Engineer: The target is a DUF4276 family protein from Clostridium algidicarnis.

Target sequence: MIESWFFYDLEGICDYIGLAYTDSLQRTYSNPERLTHKELQGLFRKGTRRQHYIKGEKSFLEKLDIDKIQRKCTALKEGIHMIKEDFGLG

Starting minibinder: MASFRRLLFSENPENAFIALVLLGAKDPSKFSKELKKLIDIASDFLNNDEPDDIIREEILEAYDDALEYAASANQ

Here is the predicted structure of the unmutated complex.
Amino acid sequence: MIESWFFYDLEGICDYIGLAYTDSLQRTYSNPERLTHKELQGLFRKGTRRQHYIKGEKSFLEKLDIDKIQRKCTALKEGIHMIKEDFGLG
Amino acid sequence: MASFRRLLFSENPENAFIALVLLGAKDPSKFSKELKKLIDIASDFLNNDEPDDIIREEILEAYDDALEYAASANQ
């Protein structure tokens, strides 16, 4: 589930929603493979900017560190690599 | 025949769409007009949560258009 992958950049999520990136949050969300869109929606409610999670919203996705995420997500890494090769985006 | 077609018509087509949108978010200054259009289409698909064949073919056509444009540019 793609929402699980976003948790590999928990700091980026916290920055987007205006939430402090604490050790407590890191422990709560320490195993992204067990997390779903429900956990992400719940985390968004904790943020100070009162944002709702919208799947595919560019403003959220632009805040994420794609390099962090793709190191842990082989399928995503392969997809990004294919697109970079096709368009010469080194 | 492109690897992207295989990914787009796989059991997990969301992987293709999210790869496009995440890549587009990282360095948009290098992207052609046609690649930006493709990224917008992929984002709309993710927002609608409707994985149908018409949307996948539209994205594939936009992908091919973006490749043709990139090949014709100085890059």

Analyst: All structures and binding effects here are computed predictions, not measurements.

Engineer: Does the binder's I39D/Y63R/A70M variant show enhanced predicted affinity over the starting sequence?

Analyst: No, diminished. The binder loses Tyr63, which hydrogen-bonds to target Asp86 and rests against Phe87, while its Ile39 and Ala70 only graze target Lys58 and Phe87, respectively. The tyrosine seems the likeliest cost, but this design has no reliable bound model. The start remains the parent sequence.

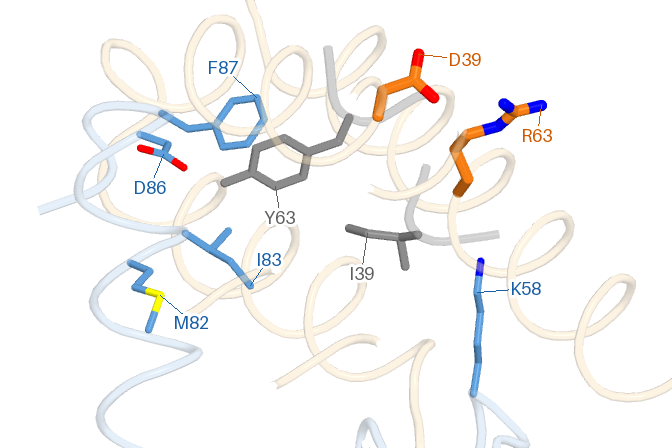
Y63R and I39D overlaid on the parent's pose near target Lys58, Asp86 and Phe87, with old side chains gray, new ones orange and target residues blue. Only one of the repeated predictions is pictured each time, with dashes for its possible hydrogen bonds; the discussion ignores those that don't recur across predictions.

Engineer: What's the predicted binding verdict on N15E/N47K/S72A?

Analyst: Favorable: stronger modelled binding. Binder Asn47 makes a backbone hydrogen bond with target Lys55; Lys47 instead lies against target Gly56 and Glu57, forming a salt bridge with the latter. Binder position 15 still meets target Trp5, and 72 stays off the interface. The charge pair plausibly helps, though it isn't isolated. This becomes the parent sequence.

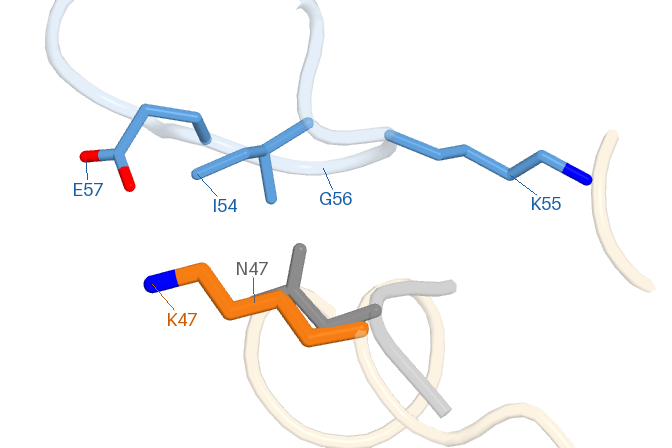
N47K beside target Lys55, Gly56 and Glu57.

Engineer: What's the computed binding outcome of E14D/K47Q/Y63F?

Analyst: A large reduction. In the parent, binder Glu14 and Lys47 pair with target Lys55 and Glu57. Aspartate shortens one side chain, glutamine neutralizes the other, and phenylalanine lacks the hydroxyl for target Asp86. Any of these could matter, since the new placement is uncertain.

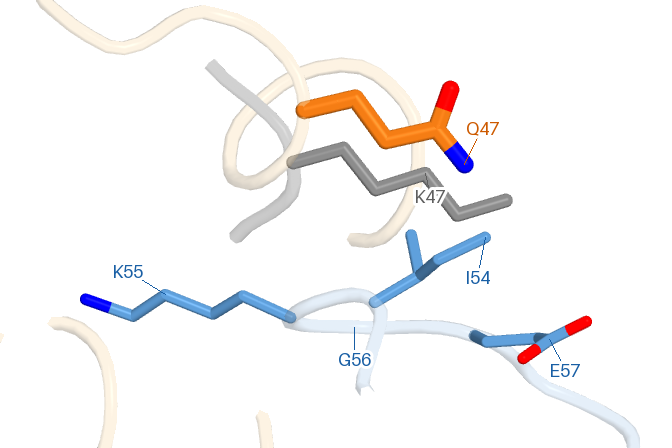
K47Q at the target loop from Ile54 to Glu57.

Engineer: Which direction does predicted binding move with F4P/L7G/L20E/K47M?

Analyst: Sharply downward. Binder Phe4, Leu7 and Leu20 normally cover target Met82 and Ile83. With no dependable pose, I can only infer that proline and glycine unsettle the first helix and glutamate suits this nonpolar patch poorly. Methionine also cannot keep the salt bridge to target Glu57.

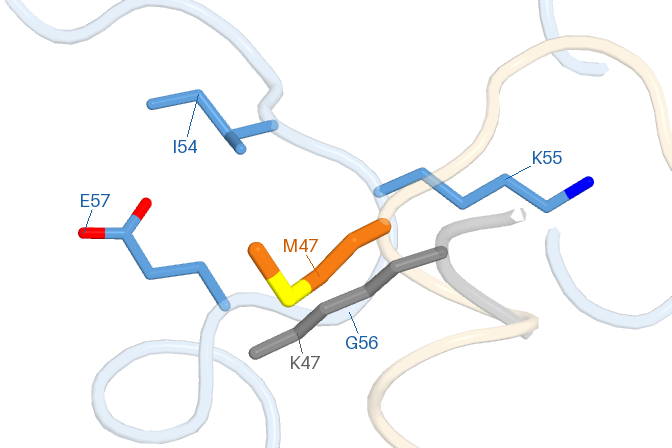
K47M near target Gly56 and Glu57.

Engineer: Does E14K/A66L show enhanced predicted affinity over the parent sequence?

Analyst: No, greatly diminished. Reversing binder Glu14's charge could turn attraction to target Lys55 into repulsion, and leucine may crowd target Phe87 where the binder's small Ala66 fits. No clear bound arrangement emerges to separate these ideas.

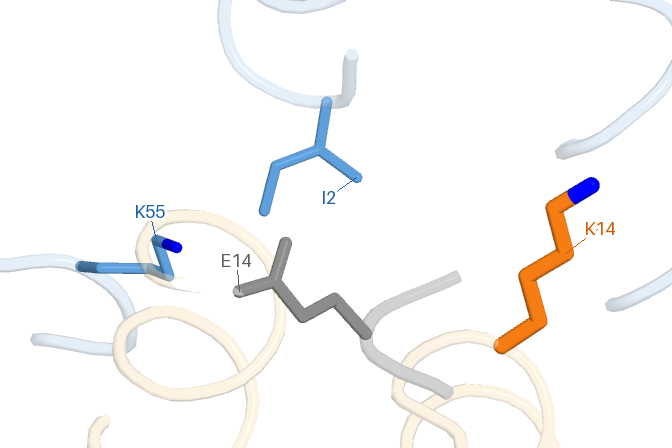
E14K overlaid on the parent's pose beside target Ile2 and Lys55.

Engineer: What's the verdict on L23D/K26I/Y63I?

Analyst: Unfavorable: much weaker predicted binding. Binder Leu23 lies against target Ile83 and Lys84, Lys26 against target Ile66, and Tyr63 against target Asp86 and Phe87. The new contacts are unresolved, but putting a charge on a nonpolar surface and removing the tyrosine are both plausible costs.

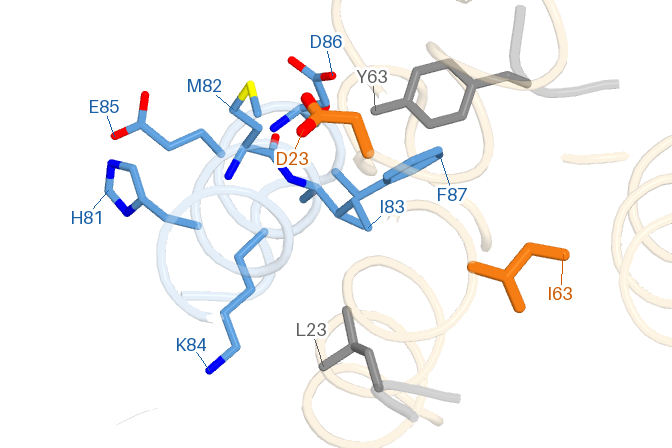
L23D and Y63I overlaid on the parent's pose along target His81 to Phe87.

Engineer: What's the predicted binding outcome of A25I/L67Y?

Analyst: A large improvement. In the binder's second helix, Ala25 meets only target Glu62, whereas Ile25 also reaches target Leu61. Binder Tyr67 keeps leucine's contact with target Asp86 but not Phe87. Elsewhere, binder Phe4 gains contact with target Met82 and Asp86, while binder Val21, Asp40 and Ser43 lose interactions. Better nonpolar packing may outweigh those losses. Both replacements enter the parent sequence.

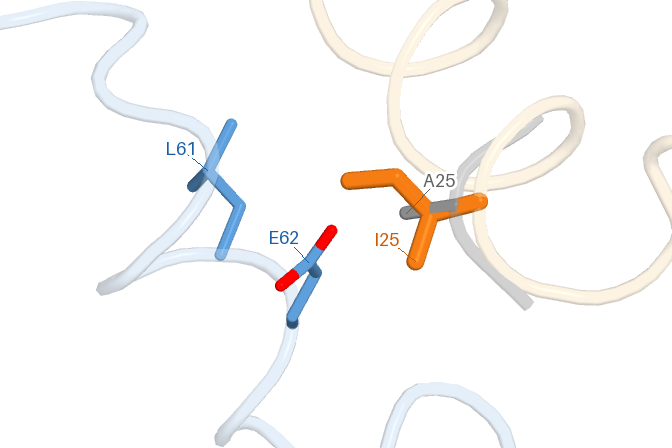
A25I beside target Leu61 and Glu62.

Engineer: Which way does modelled binding move with R5W/D49N/Y67F?

Analyst: Far downward. Binder Arg5 has a backbone hydrogen bond with target Asp86, which binder Tyr67 also touches; binder Asp49 has no steady partner. Less polar neighbors may suit that target acid poorly, though the design cannot be placed with confidence.

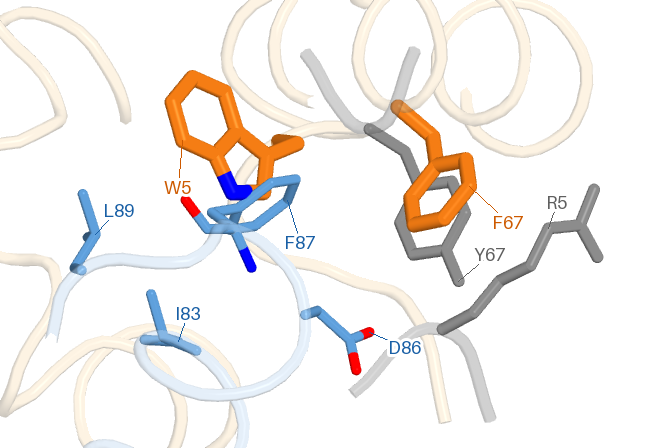
R5W and Y67F overlaid on the parent's pose near target Asp86 and Phe87.

Engineer: Is I18M/L20F predicted to enhance affinity?

Analyst: No, to diminish it. Binder Met18 occupies the same hydrophobic patch as isoleucine: target Ile2, Trp5, Phe6 and Leu61. Binder Phe20 keeps target Ile83 and adds Phe87, which binder Leu38 no longer packs against. Other second-helix contacts grow, so the contacts don't readily explain the decline.

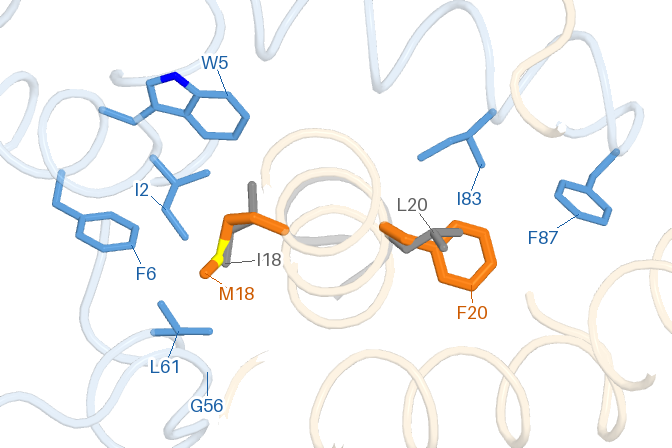
I18M and L20F with target Trp5, Phe6, Leu61, Ile83 and Phe87.

Engineer: What's the binding verdict on I18M/L23Y/I59V?

Analyst: Favorable: stronger predicted binding. Binder Tyr23 retains leucine's contacts with target Ile83 and Lys84 and extends to Ile80 and Leu89. Binder Met18 covers the same patch as before, and position 59 stays off the interface. As Met18 also appears in the previous design, the broad tyrosine ring is the likelier contributor. All three replacements join the parent sequence.

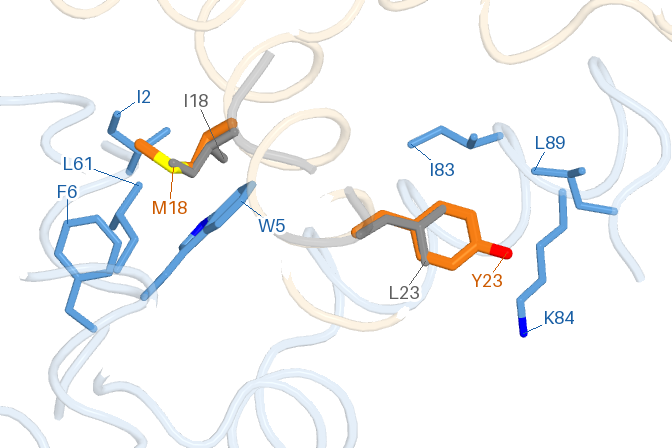
I18M and L23Y with target Trp5, Leu61, Ile83, Lys84 and Leu89.

Engineer: What's the expected binding outcome of M1L/R5M/L20F?

Analyst: A large reduction. Binder Met5 merely brushes target Asp86, without Arg5's backbone hydrogen bond, and binder Phe4 stops packing there too. Binder Leu1 loses marginal contacts, and Phe20 meets target Ile83 as leucine does. A loosened first helix may be responsible.

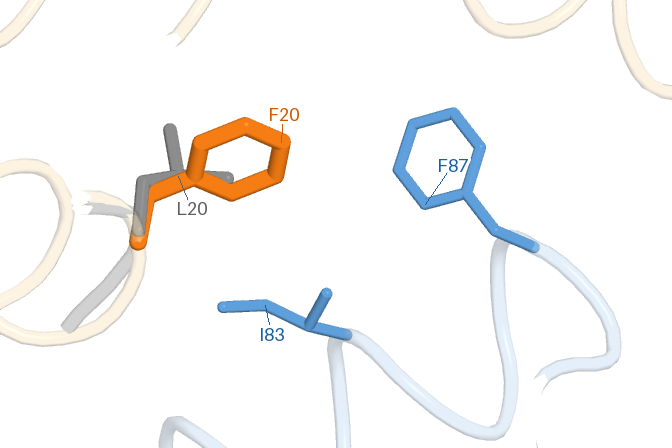
L20F near target Ile83 and Phe87.

Engineer: Which direction does predicted binding take with L38A/Y63F/A70P?

Analyst: Downward. Binder Phe63 loses the hydrogen bond to target Asp86 and hardly reaches Phe87, while binder Ala38 gives up a faint contact with that ring. Binder Pro70 still touches it but may strain the fourth helix. New contacts from binder Lys30 to target Leu89 apparently don't compensate.

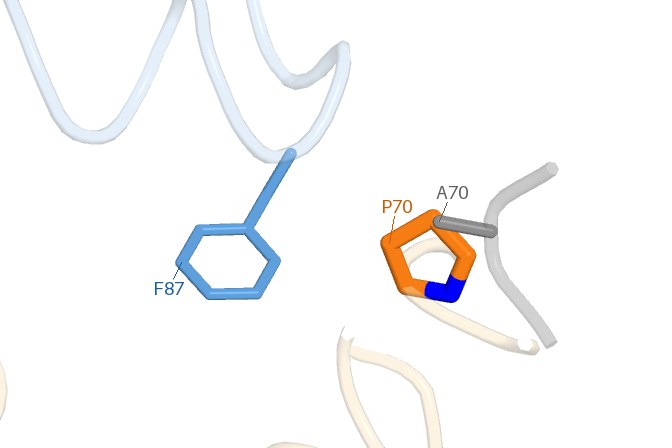
A70P beside target Phe87, with the old binder overlaid on the new pose.

Engineer: Does S3R/S43L show enhanced computed affinity over the parent sequence?

Analyst: No, comparable. Binder Arg3 keeps serine's contacts and adds a salt bridge to target Glu85. Binder Leu43 settles against target Gly56 and Lys58, which serine only skims. However, binder Lys26 loses its salt bridge to target Asp67, among other shifts, so gains and losses may cancel. Neither replacement is kept.

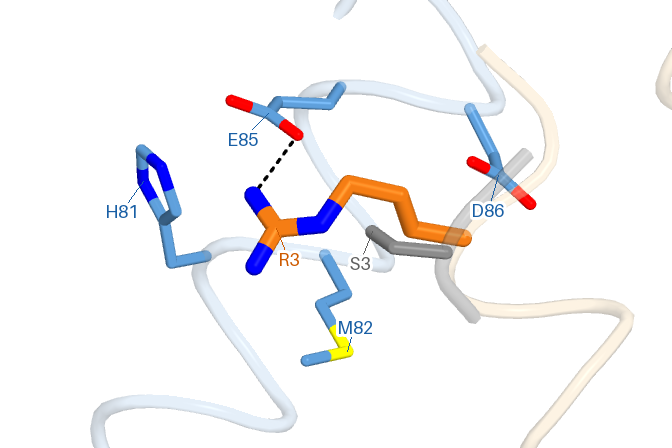
S3R near target Met82, Glu85 and Asp86.

Engineer: What's the verdict on F4W/E14Q/L20K/A70R?

Analyst: Unfavorable: far weaker expected binding. Glutamine cannot form binder Glu14's salt bridge to target Lys55. The other replacements bring bulk or charge to where binder Phe4, Leu20 and Ala70 surround target Ile83 and Phe87. These are suspected causes only, as no trustworthy pose results.

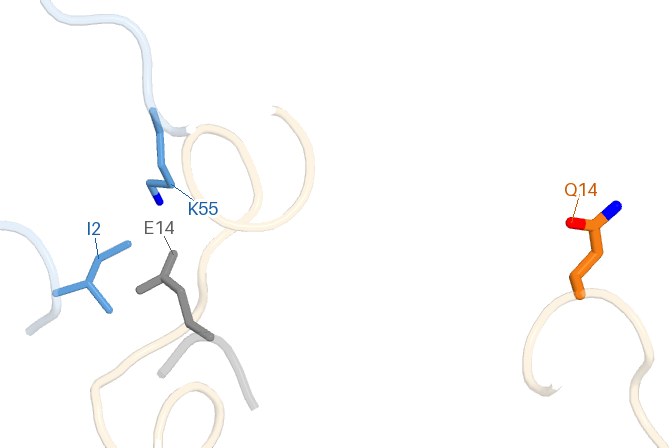
E14Q overlaid on the parent's pose near target Ile2 and Lys55.

Engineer: What's the modelled binding outcome of M1I/F4W/L38K?

Analyst: A steep reduction. Binder Phe4 nestles among target Met82, Ile83, Asp86 and Phe87. Tryptophan keeps the backbone hydrogen bond but no longer packs against target Asp86 or Phe87, suggesting that the larger ring fits poorly. Binder positions 1 and 38 also lose their glancing contacts.

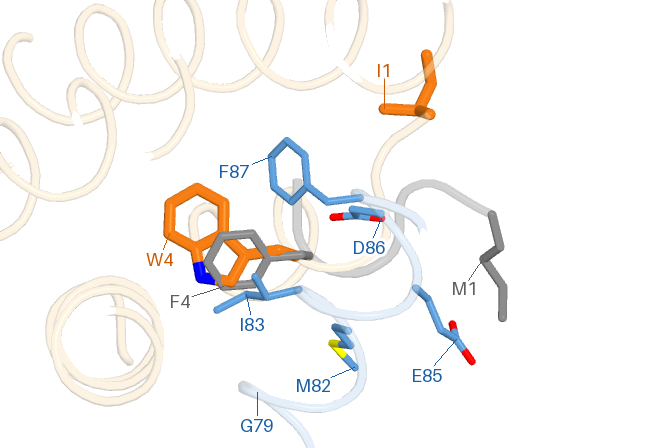
F4W and M1I near target Met82, Ile83, Asp86 and Phe87.

Engineer: Which way does predicted binding move with A2H/Y23N/L38H/A66L?

Analyst: Strongly downward. Asparagine is probably too small and polar to replace binder Tyr23 across target Ile80, Ile83 and Leu89, and binder Leu66 may again crowd target Phe87. Binder Ala2 and Leu38 have little contact to lose. The model is too uncertain to show the new arrangement.

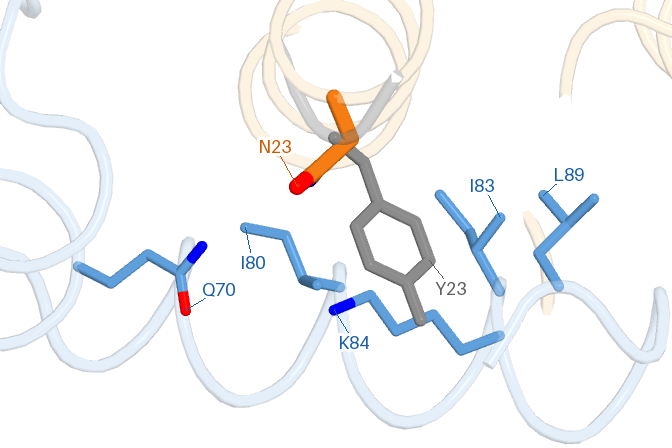
Y23N among target Ile80, Ile83, Lys84 and Leu89.

Engineer: Does S43L/Y63Q show enhanced predicted affinity?

Analyst: No, greatly diminished. Binder Leu43 again meets target Gly56 and Lys58, but binder Gln63 loses tyrosine's hold on target Asp86 and Phe87. Since S43L is tolerated alongside S3R, the missing tyrosine is the likelier cause.

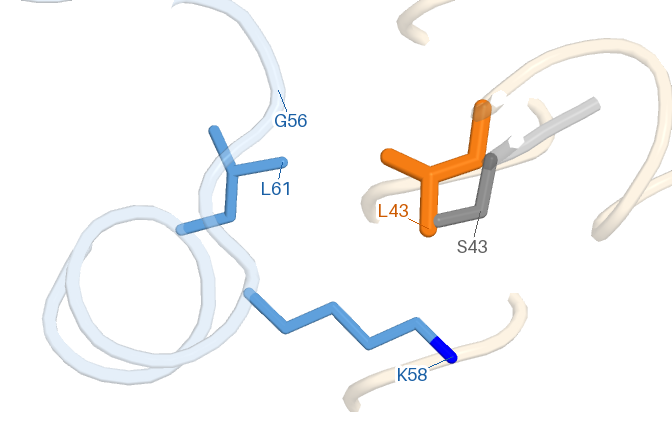
S43L beside target Gly56, Lys58 and Leu61.

Engineer: What's the binding verdict on A2T/S3R/I39M/E50N?

Analyst: Favorable: stronger computed binding. Binder Arg3 again pairs with target Glu85, this time without the loss of binder Lys26's salt bridge. Binder Met39 newly grazes target Lys58, while the binder's loop positions 2 and 50 change little at the interface. The added charge pair may help, but the flat S3R/S43L result cautions against crediting it alone. All four enter the parent sequence.

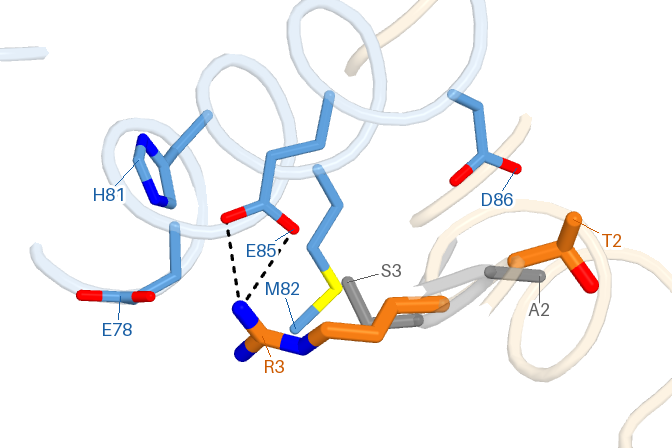
S3R and A2T near target Met82, Glu85 and Asp86.

Engineer: What's the predicted binding outcome of M1F/L20M/A66M/A70V?

Analyst: A large reduction. Binder Met20 scarcely reaches leucine's partner, target Ile83, and binder Phe1 has no steady contact. Binder Met66 and Val70 still touch target Phe87, but binder Phe4 no longer does, perhaps displaced by side chains larger than the original alanines. The parent sequence stands.

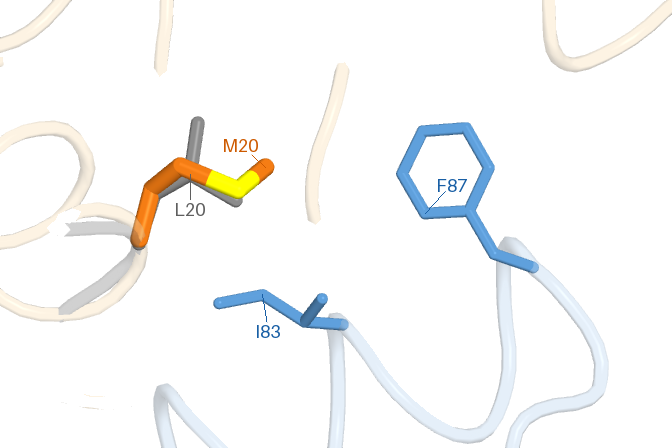
L20M beside target Ile83 and Phe87.

Engineer: Which design is best overall?

Analyst: The one carrying A2T/S3R/N15E/I18M/L23Y/A25I/I39M/N47K/E50N/I59V/L67Y/S72A. It is predicted to bind far better than the start, with a confidently modelled interface.

Final sequence: MTRFRRLLFSENPEEAFMALVLYGIKDPSKFSKELKKLMDIASDFLKNDNPDDIIREEVLEAYDDAYEYAAAANQ

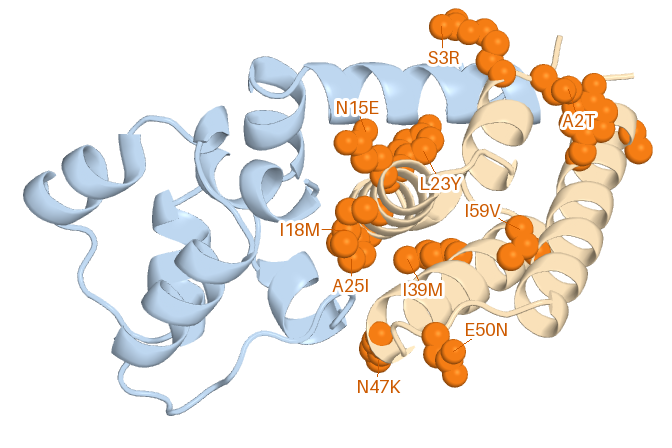
The whole final complex, with the target pale blue, the binder pale orange and side chains that differ from the start as orange spheres.

Engineer: What does this target want from a binder?

Analyst: The predictions favor a closely fitted hydrophobic center edged with complementary charges, although preferences at single positions are inferred from grouped replacements.

The binder's second helix supplies much of that center. Methionine or isoleucine at 18, together with Leu22, covers the patch around target Trp5 and Leu61. Binder Ile25 extends that cover, Leu20 meets target Ile83, and binder Tyr23 spans target Ile80, Ile83, Lys84 and Leu89. Around target Asp86 and Phe87, the favored binder residues are Phe4, Arg5, Tyr67 and especially Tyr63, which offers both a ring and a hydroxyl, with small alanines at 66 and 70.

At the edges, the predictions favor binder Glu14 opposite target Lys55, binder Arg3 opposite target Glu85, and binder Lys47 along target Gly56 and Glu57, though that last salt bridge is absent from the final model. Binder Lys26 and Asp40 pair with target Asp67 and Lys58.

They argue against replacing the binder's Phe4, Glu14, Leu20 or Tyr63, enlarging its alanines at 66 and 70, putting a small polar residue at 23, or introducing proline or glycine into its contacting helices.